# An antibody Fv against a LysR-family helix-turn-helix protein

The starting design is an antibody Fv that lies across the helices and strands of a LysR-family regulatory helix-turn-helix protein from Pseudomonadota.

Target sequence: MGLDDALIFTRVVEQHSFTSAAVTLGMQKSTVSRRIAQLEERLGVRLLNRTTRKLRLTEVGQAYYERCRQIM

Starting design: VH: EVQLVQSGAEVKKPGSSVKVSCKASGGTFLKYQLSWVRQAPGQGLEWMGAIDPSSGDTNYAQKFQGRVTITADESTSTAYMELSSLRSEDTAVYYCARLYDYRGPLAYWGQGTLVTVSS VL: NFMLTQPHSVSESPGKTVTISCTRSSGSIDEEFVQWYQQRPGSAPTTVIYEDSQRPSGVPDRFSGSIDSSSNSASLTISGLKTEDEADYYCQSLDTSVGYVIFGGGTKLTVL

This is the structural model for those sequences.
């Protein structure tokens, strides 16, 4: 797991938006989306759910986010 | 692979209700929001509402608020859309669909269910 | 809510290139991903582009999607047109402020 992927994930969570995180990180939003999907694949879990109203953390995603915040 | 299989065509009288089912295969039912989209003959796609099966939360387009109820049964991996107080204008093909999900590339659409409202 | 406006119809000859526009009426097209669906008569829609520009497996590379922030629009481009491409095409995005899925009005593509 790279620090870059944890940073990307944290930004998406804090900004509630792939688009806002992408702007902040200087990345295309499709790249942000793909990097998070790759992170989840490596971890074997889903961290985020997207609904029509909001980007939501899964239970595992909440725990992972809290750990990422402690390190950063 | 996700497949969405819908119940068969229905013929209904004005003022009645219809309940269309949508069964998800592949054991992914709880993971994704499920939408209902209809298409009147010769017309475009019209989003009706959605359910998040993991929380049971629903959201309905304002046009259908008060007439549509979307439910989910986890034990059968089946979602339902019920539309009440039917009018002739409700004649359409009704689709269940898993629309956009950032992890996977694809919306998955059911085969559609024709509901005809006529006297 | 915003609207997504598409031309009602477009036509072009086999082998040529066509572009179908999808213009967002308010707010930025960049706020949420745009998907494109193909619908042949009598069939359910199928995805030809997701996340602005990505092709699902099995979709030919002559289908491409793009975003133009300056015109506040998305585009579906189909090169090397084939008669089998004759279909209705819909763009789709999200209005997360109200939690709605927004479809464009649809474009009938005719291959002459």
């Amino acid at each position: 797991m790279g620090l870059d992927d944890a940073l990307i994930f944290t930004r998406v969570v804090e900004q509630h938006s792939f688009t806002s995180a992408a702007v902040t990180l200087g990345m295309q939003k499709s790249t942000v989306s793909r990097r998070i999907a790759q992170l989840e694949e490596r971890l074997g879990v889903r961290l985020l759910n997207r609904t029509t109203r909001k980007l939501r953390l899964t239970e595992v995603g909440q725990a992972y986010y809290e750990r990422c915040r402690q390190i950063m | 692979e996700v497949q969405l299989v819908q119940s068969g065509a229905e013929v209904k009288k004005p003022g009645s209700s219809v309940k269309v089912s949508c069964k998800a295969s592949g054991g992914t039912f709880l993971k994704y929001q499920l939408s209902w989209v209809r298409q009147a003959p010769g017309q475009g796609l019209e989003w009706m509402g959605a359910i998040d099966p993991s929380s049971g939360d629903t959201n309905y387009a304002q046009k259908f608020q008060g007439r549509v109820t979307i439910t989910a049964d986890e034990s059968t991996s089946t979602a339902y859309m019920e539309l009440s107080s039917l009018r002739s204008e409700d004649t359409a093909v009704y689709y269940c669909a898993r629309l956009y999900d950032y992890r996977g590339p694809l919306a998955y659409w059911g085969q559609g269910t024709l509901v005809t409202v006529s006297s | 809510n915003f609207m997504l406006t598409q031309p009602h119809s477009v036509s072009e000859s086999p082998g040529k290139t066509v572009t179908i526009s999808c213009t967002r009426s308010s707010g930025s097209i960049d706020e949420e991903f745009v998907q494109w669906y193909q619908q042949r008569p009598g069939s359910a829609p199928t995805t030809v582009i997701y996340e602005d520009s990505q092709r699902p497996s099995g979709v030919p590379d002559r289908f491409s999607g793009s975003i133009d922030s300056s015109s506040n629009s998305a585009s579906l481009t189909i090169s090397g047109l084939k008669t089998e491409d004759e279909a209705d095409y819909y763009c789709q995005s999200l209005d997360t402020s109200v939690g709605y899925v927004i479809f464009g009005g649809g474009t009938k593509l005719t291959v002459l």

All structures and outcomes here are computed, and none has been confirmed by experiment. Binder residues are marked HC (heavy chain) or LC (light chain) and numbered sequentially along each chain.

HC Tyr102 rests against target Phe18, Ile36, Glu40 and Leu48, while HC Arg103 forms a salt bridge with target Glu40. HC Gln33 and HC Asp52 meet the target around Thr51. LC Phe33 covers target Lys29, Ser30 and Ser33, and LC Asp52 pairs with the same lysine.

## Trial 1

HC p.Gly104Ile leaves the predicted hold on the target about as it was. Neither residue makes a lasting target contact. Nearby, HC Arg103 gains a hydrogen bond to the backbone of target Leu48, as HC Tyr102 loses its packing against that residue. The starting design remains the baseline.

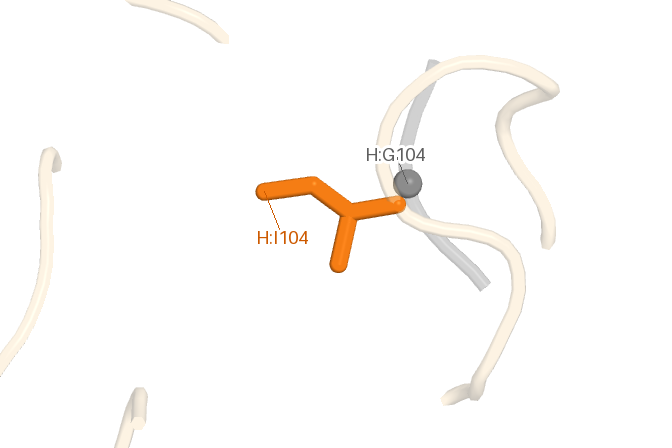
HC p.Gly104Ile is shown with the old residue gray and the new one orange; target residues, blue in close-ups, are too distant to appear. Throughout, dashed lines are the polar contacts of just the one model drawn; the text follows the consensus of the predictions, so the two can differ.

## Trial 2

LC p.Glu31Asp renders the binder neither more nor less potent in predicted binding, and is set aside. Both residues hydrogen-bond to target Thr19 through their own backbone, which plausibly makes side-chain length unimportant.

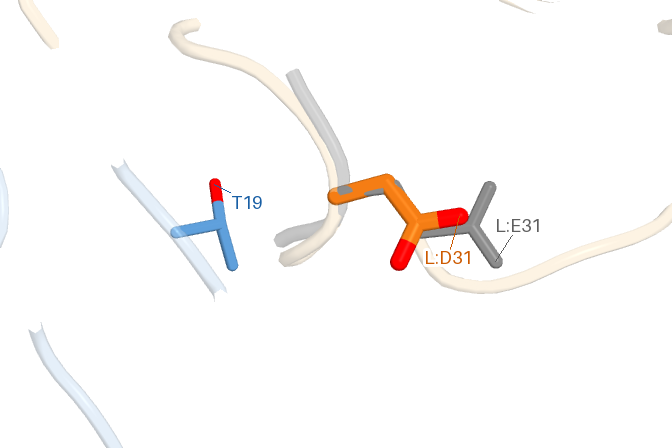
LC p.Glu31Asp is shown beside target Thr19.

## Trial 3

It seems from the prediction that HC p.Tyr100Thr/p.Arg103Lys with LC p.Glu32Met/p.Gly99Lys is strongly unfavorable to binding. In the baseline, HC Arg103 pairs with target Glu40, while the other replaced residues only graze the target. The variant cannot be placed reliably, so its contacts are unknown and no single mutation can be blamed. All are discarded.

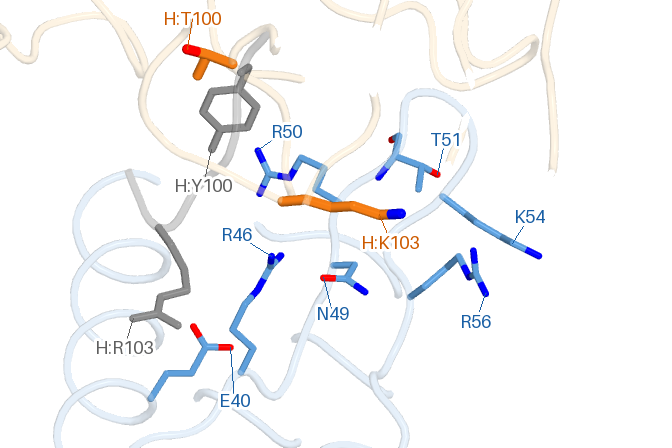
HC p.Tyr100Thr/p.Arg103Lys is laid onto the earlier pose, with target residues including Glu40, Arg46 and Arg50.

## Trial 4

A mutation is made to the binder: HC p.Asp52Tyr. The predicted outcome is a decline in binding. The aspartate sits against target Thr51, whereas the tyrosine variant finds no dependable binding position. A bulky neutral ring may fit poorly beside this basic stretch of the target, and the aspartate stays.

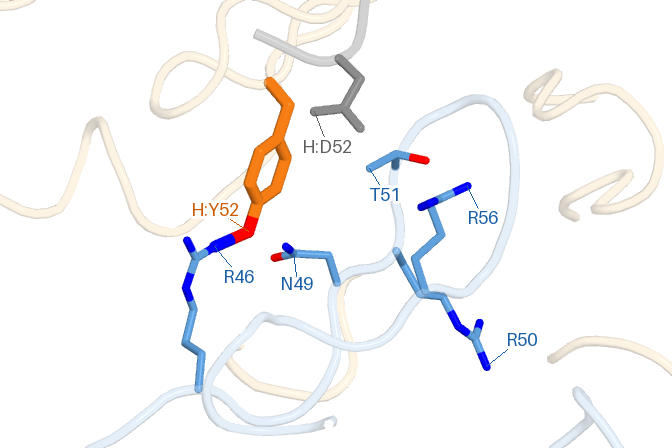
HC p.Asp52Tyr is shown with target residues including Arg50, Thr51 and Arg56.

## Trial 5

With HC p.Asn59Ser and LC p.Asp52Ile/p.Gly99Arg/p.Tyr100Glu, the predicted hold loosens, and the baseline stands. The mutations remove the acid that pairs with target Lys29 and add a positive charge at a position near target Arg53. Either could hurt, but the variant's placement is uncertain and the effects cannot be separated.

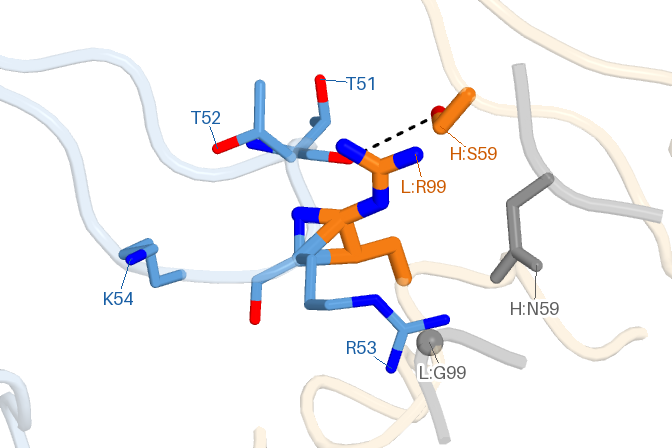
LC p.Gly99Arg and HC p.Asn59Ser are shown with target Thr51 through Lys54.

## Trial 6

LC p.Phe33Leu leaves the modelled hold looser than the baseline's. The phenylalanine lies over target Lys29, Ser30 and Ser33, while leucine yields no trustworthy arrangement of the complex. Both are hydrophobic, so the ring's broad, flat face probably matters against this helix. Phenylalanine is retained.

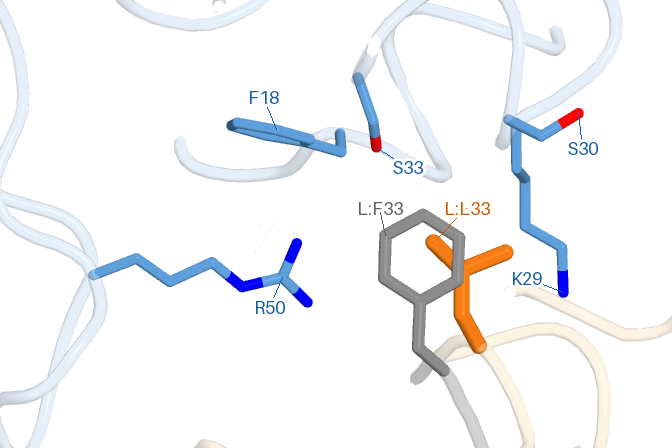
LC p.Phe33Leu is shown with target residues including Lys29, Ser30 and Ser33.

## Trial 7

HC p.Tyr100His with LC p.Thr96Asn renders the binder less potent in predicted binding. The histidine loses the tyrosine's faint contact with target Ser33. The asparagine skims target His16, Arg53, Lys54 and Leu55, where threonine skimmed only Arg53. These marginal contacts do not explain the decline, and the pair is dropped.

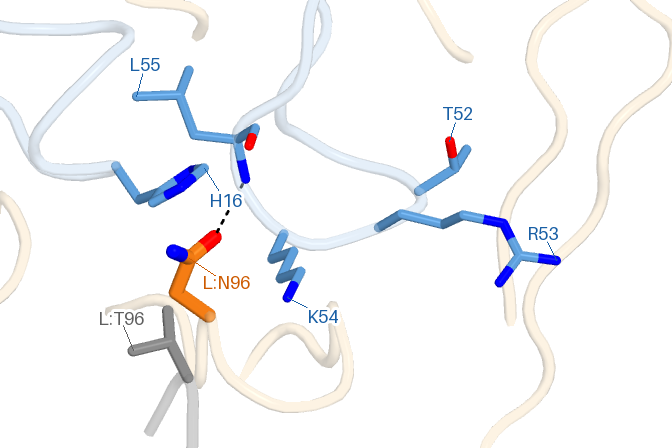
LC p.Thr96Asn is shown with target His16 and Thr52 through Leu55.

## Trial 8

It seems that HC p.Tyr32Glu with LC p.Thr96Gln is inconsequential for predicted binding. The glutamine gains a hydrogen bond to the backbone of target His16, while the glutamate gives up a slight contact with target Arg46. HC Arg103 trades packing against target Glu40 for a bond to the target Leu48 backbone. Gains and losses may cancel, and the baseline stays.

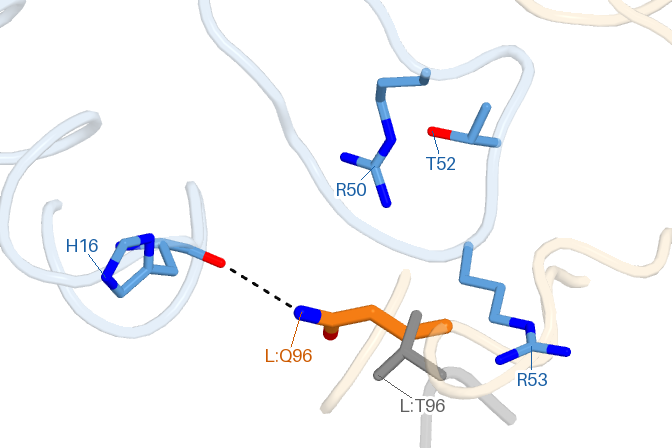
LC p.Thr96Gln is shown with target His16, Arg50, Thr52 and Arg53.

## Trial 9

The binder receives LC p.Gln54Glu, and the computed outcome is essentially no change. Glutamine brushes target Ser30, and glutamate also brushes target Arg34 without forming a salt bridge. Merely bringing opposite charges near each other appears insufficient, and the mutation is not kept.

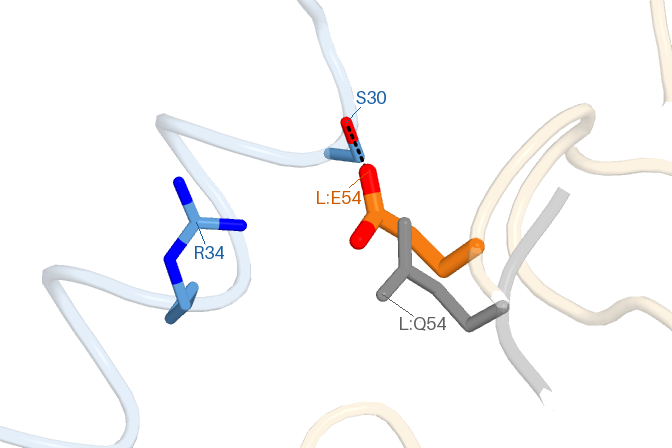
LC p.Gln54Glu is shown with target Ser30 and Arg34.

## Trial 10

With LC p.Asp30Trp/p.Glu32Asp, the predicted hold is about unchanged. The tryptophan settles against target Thr19 and Lys29, keeping its backbone hydrogen bond to the lysine but losing that to the threonine. LC Asp32 remains peripheral. Added packing may simply offset the lost bond, and neither mutation is adopted.

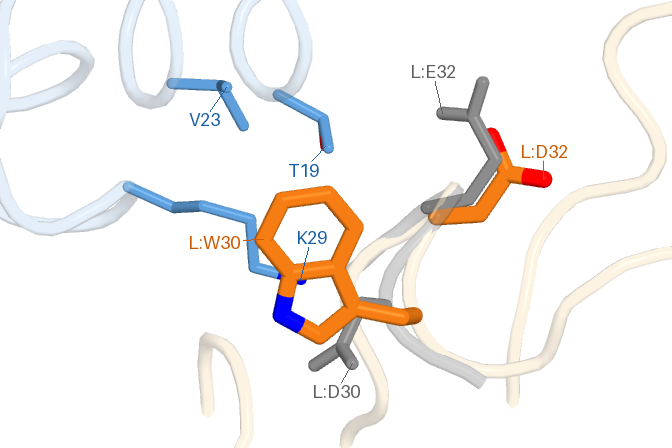
LC p.Asp30Trp/p.Glu32Asp is shown with target Thr19, Val23 and Lys29.

## Trial 11

HC p.Ser55Asp leaves the predicted hold tighter, and this variant becomes the baseline. The serine, in CDR-H2, scarcely reaches target Arg56, whereas aspartate forms salt bridges with target Lys54 and Arg56.

Its neighbors engage too: HC Ser54 hydrogen-bonds to target Arg56, and HC Asp57 pairs with target Arg53. Backbone bonds from HC Lys31 to target Arg46 and from LC Asp30 to target Thr19 are lost. Matching an acidic loop to a cluster of basic side chains probably outweighs those losses.

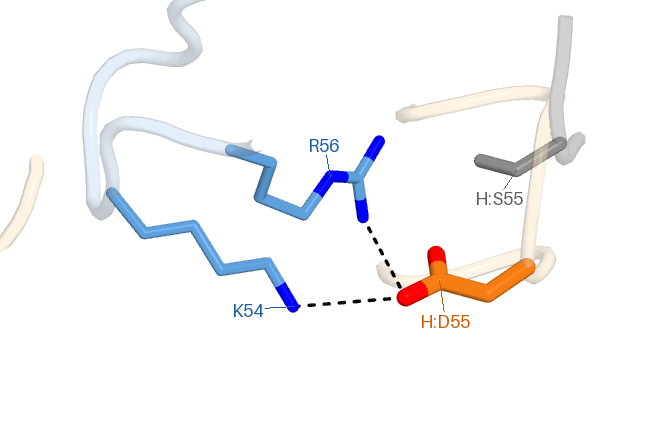
HC p.Ser55Asp is shown with target Lys54 and Arg56.

## Trial 12

LC p.Glu31Asp/p.Gln54Leu renders the binder more potent in predicted binding, and both mutations join the baseline. LC Asp31 preserves the backbone bond to target Thr19. LC Leu54 lightly touches target Ser30 and Arg34, where the preceding baseline's glutamine has no stable contact.

The neutral result of trial 2 hints that the leucine matters, but that trial uses a different baseline. Such slight contacts offer no clear explanation.

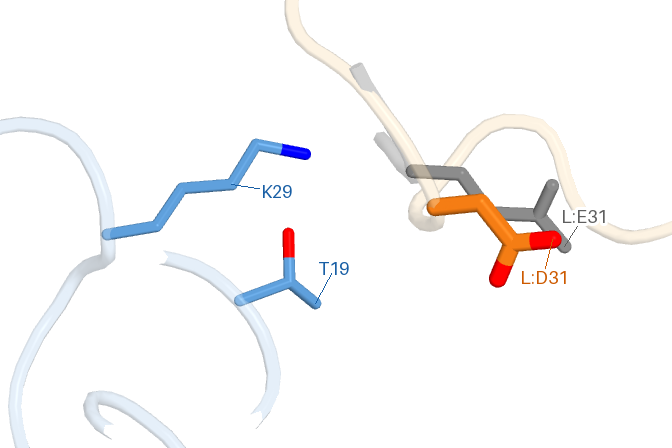
LC p.Glu31Asp is shown with target Thr19 and Lys29.

## Trial 13

It seems that HC p.Gln33Glu/p.Gly104Ile, placed in the baseline, makes little difference to predicted binding. Glutamate reproduces glutamine's packing against target Thr51 and Thr52 and its hydrogen bonds to Thr52, while isoleucine makes no lasting contact. Shape and hydrogen bonding may count for more than charge at HC position 33. The pair is not carried forward from this trial.

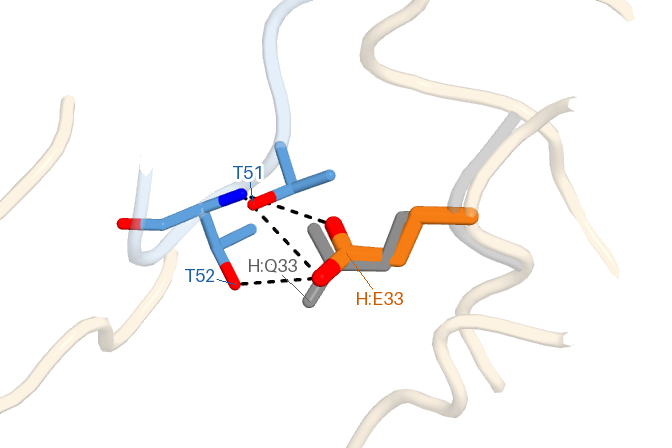
HC p.Gln33Glu is shown with target Thr51 and Thr52, the old binder laid onto the new pose.

## Trial 14

The binder receives HC p.Gln33Glu/p.Leu99Gln/p.Tyr102Phe/p.Gly104Ile. The predicted outcome is an improvement, and the whole set enters the baseline. HC Gln99 hydrogen-bonds to the backbone of target Arg50, where leucine has no steady contact. HC Phe102 keeps the ring against target Phe18, Ile36, Ala37 and Glu40, but gives up the tyrosine's hydrogen bonds and its packing against target Leu48 and Arg50. HC Arg103 also leaves target Arg46, which may relieve charge repulsion.

HC Glu33 and HC Ile104 behave as in trial 13. The gain therefore probably involves HC Gln99, HC Phe102 or both, although neither is tested alone.

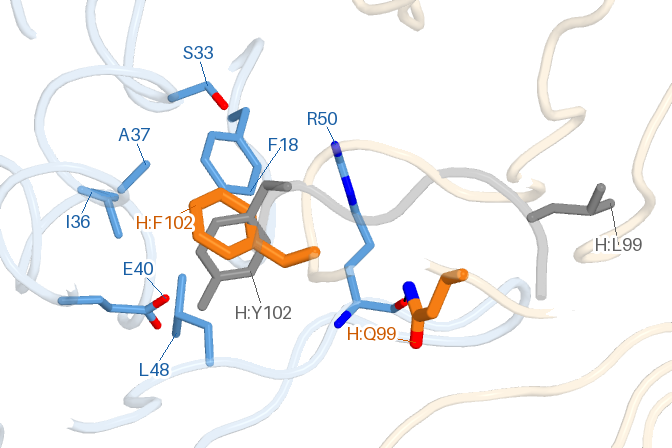
HC p.Leu99Gln/p.Tyr102Phe is shown with target residues including Phe18, Ile36, Glu40 and Arg50, the old binder laid onto the new pose.

## Trial 15

With HC p.Asp101Asn/p.Ala107Gly, the modelled hold loosens, and the baseline stands. Neither position contacts the target steadily, before or after, although HC Asn59 loses its hydrogen bond to target Thr52. The cause may be indirect, such as glycine making the base of CDR-H3 more flexible.

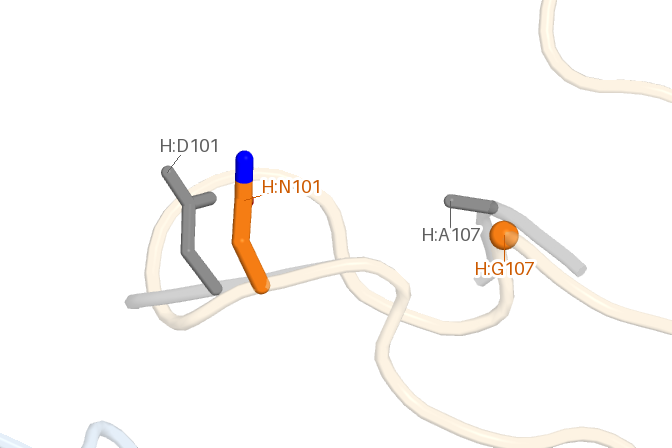
HC p.Asp101Asn/p.Ala107Gly is shown with no target residue near enough to draw.

## Trial 16

HC p.Lys31Asp/p.Asp101Asn leaves the predicted hold much as it was, and is not adopted. HC Asp31 bonds through its backbone to target Asn49, which the lysine only grazes, while HC Asp52 loses its packing against target Thr51. HC Asn101 again makes no stable contact. Its tolerance here points toward HC p.Ala107Gly as the liability in trial 15, without proving it.

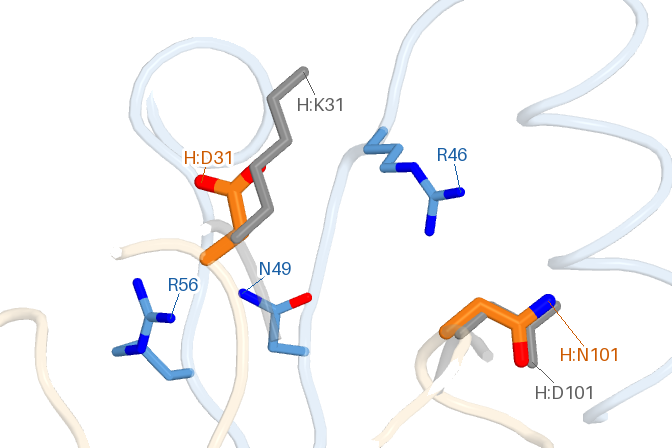
HC p.Lys31Asp/p.Asp101Asn is shown with target Arg46, Asn49 and Arg56.

## The final design

The best design is that of trial 14, carrying HC p.Gln33Glu/p.Ser55Asp/p.Leu99Gln/p.Tyr102Phe/p.Gly104Ile and LC p.Glu31Asp/p.Gln54Leu. Its predicted binding is far better than the starting design's, and its interface is modelled with moderate confidence.

Final sequence: VH: EVQLVQSGAEVKKPGSSVKVSCKASGGTFLKYELSWVRQAPGQGLEWMGAIDPSDGDTNYAQKFQGRVTITADESTSTAYMELSSLRSEDTAVYYCARQYDFRIPLAYWGQGTLVTVSS VL: NFMLTQPHSVSESPGKTVTISCTRSSGSIDDEFVQWYQQRPGSAPTTVIYEDSLRPSGVPDRFSGSIDSSSNSASLTISGLKTEDEADYYCQSLDTSVGYVIFGGGTKLTVL

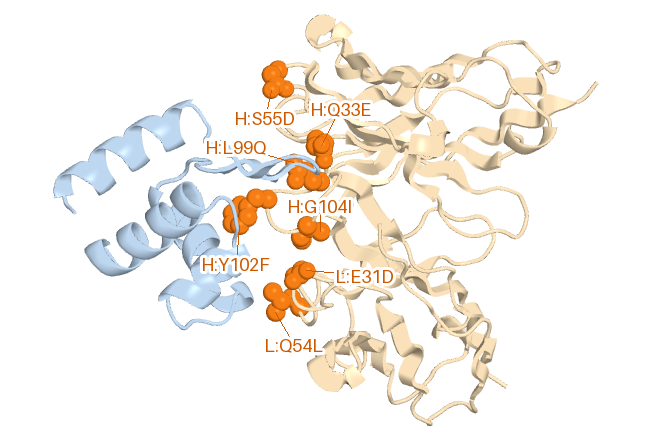
The final complex shows the target in pale blue, the binder in pale orange and the side chains that differ from the start as orange spheres.

## What this target wants

The predictions favor an acidic CDR-H2 facing the target's basic stretch. In the final model, HC Asp52 pairs with target Arg56, HC Asp55 with target Lys54, and HC Asp57 with target Arg53. The aspartate at HC position 55 is the only gain traced to a single mutation.

They also favor aromatic rings against the helices: HC Phe102 on target Phe18, Ile36 and Ala37, and LC Phe33 over target Lys29, Ser30 and Ser33. Polar side chains complete the fit. Glutamine or glutamate at HC position 33 bonds to target Thr52, HC Gln99 reaches the target Arg50 backbone, and LC Asp52 pairs with target Lys29. LC Glu51 and HC Arg103 bond to target Ser33.

The predictions disfavor tyrosine at HC position 52 and leucine at LC position 33. Less certainly, because these mutations come only in combinations, they argue against replacing HC Tyr100, placing a basic residue at LC position 99, or putting glycine at HC position 107.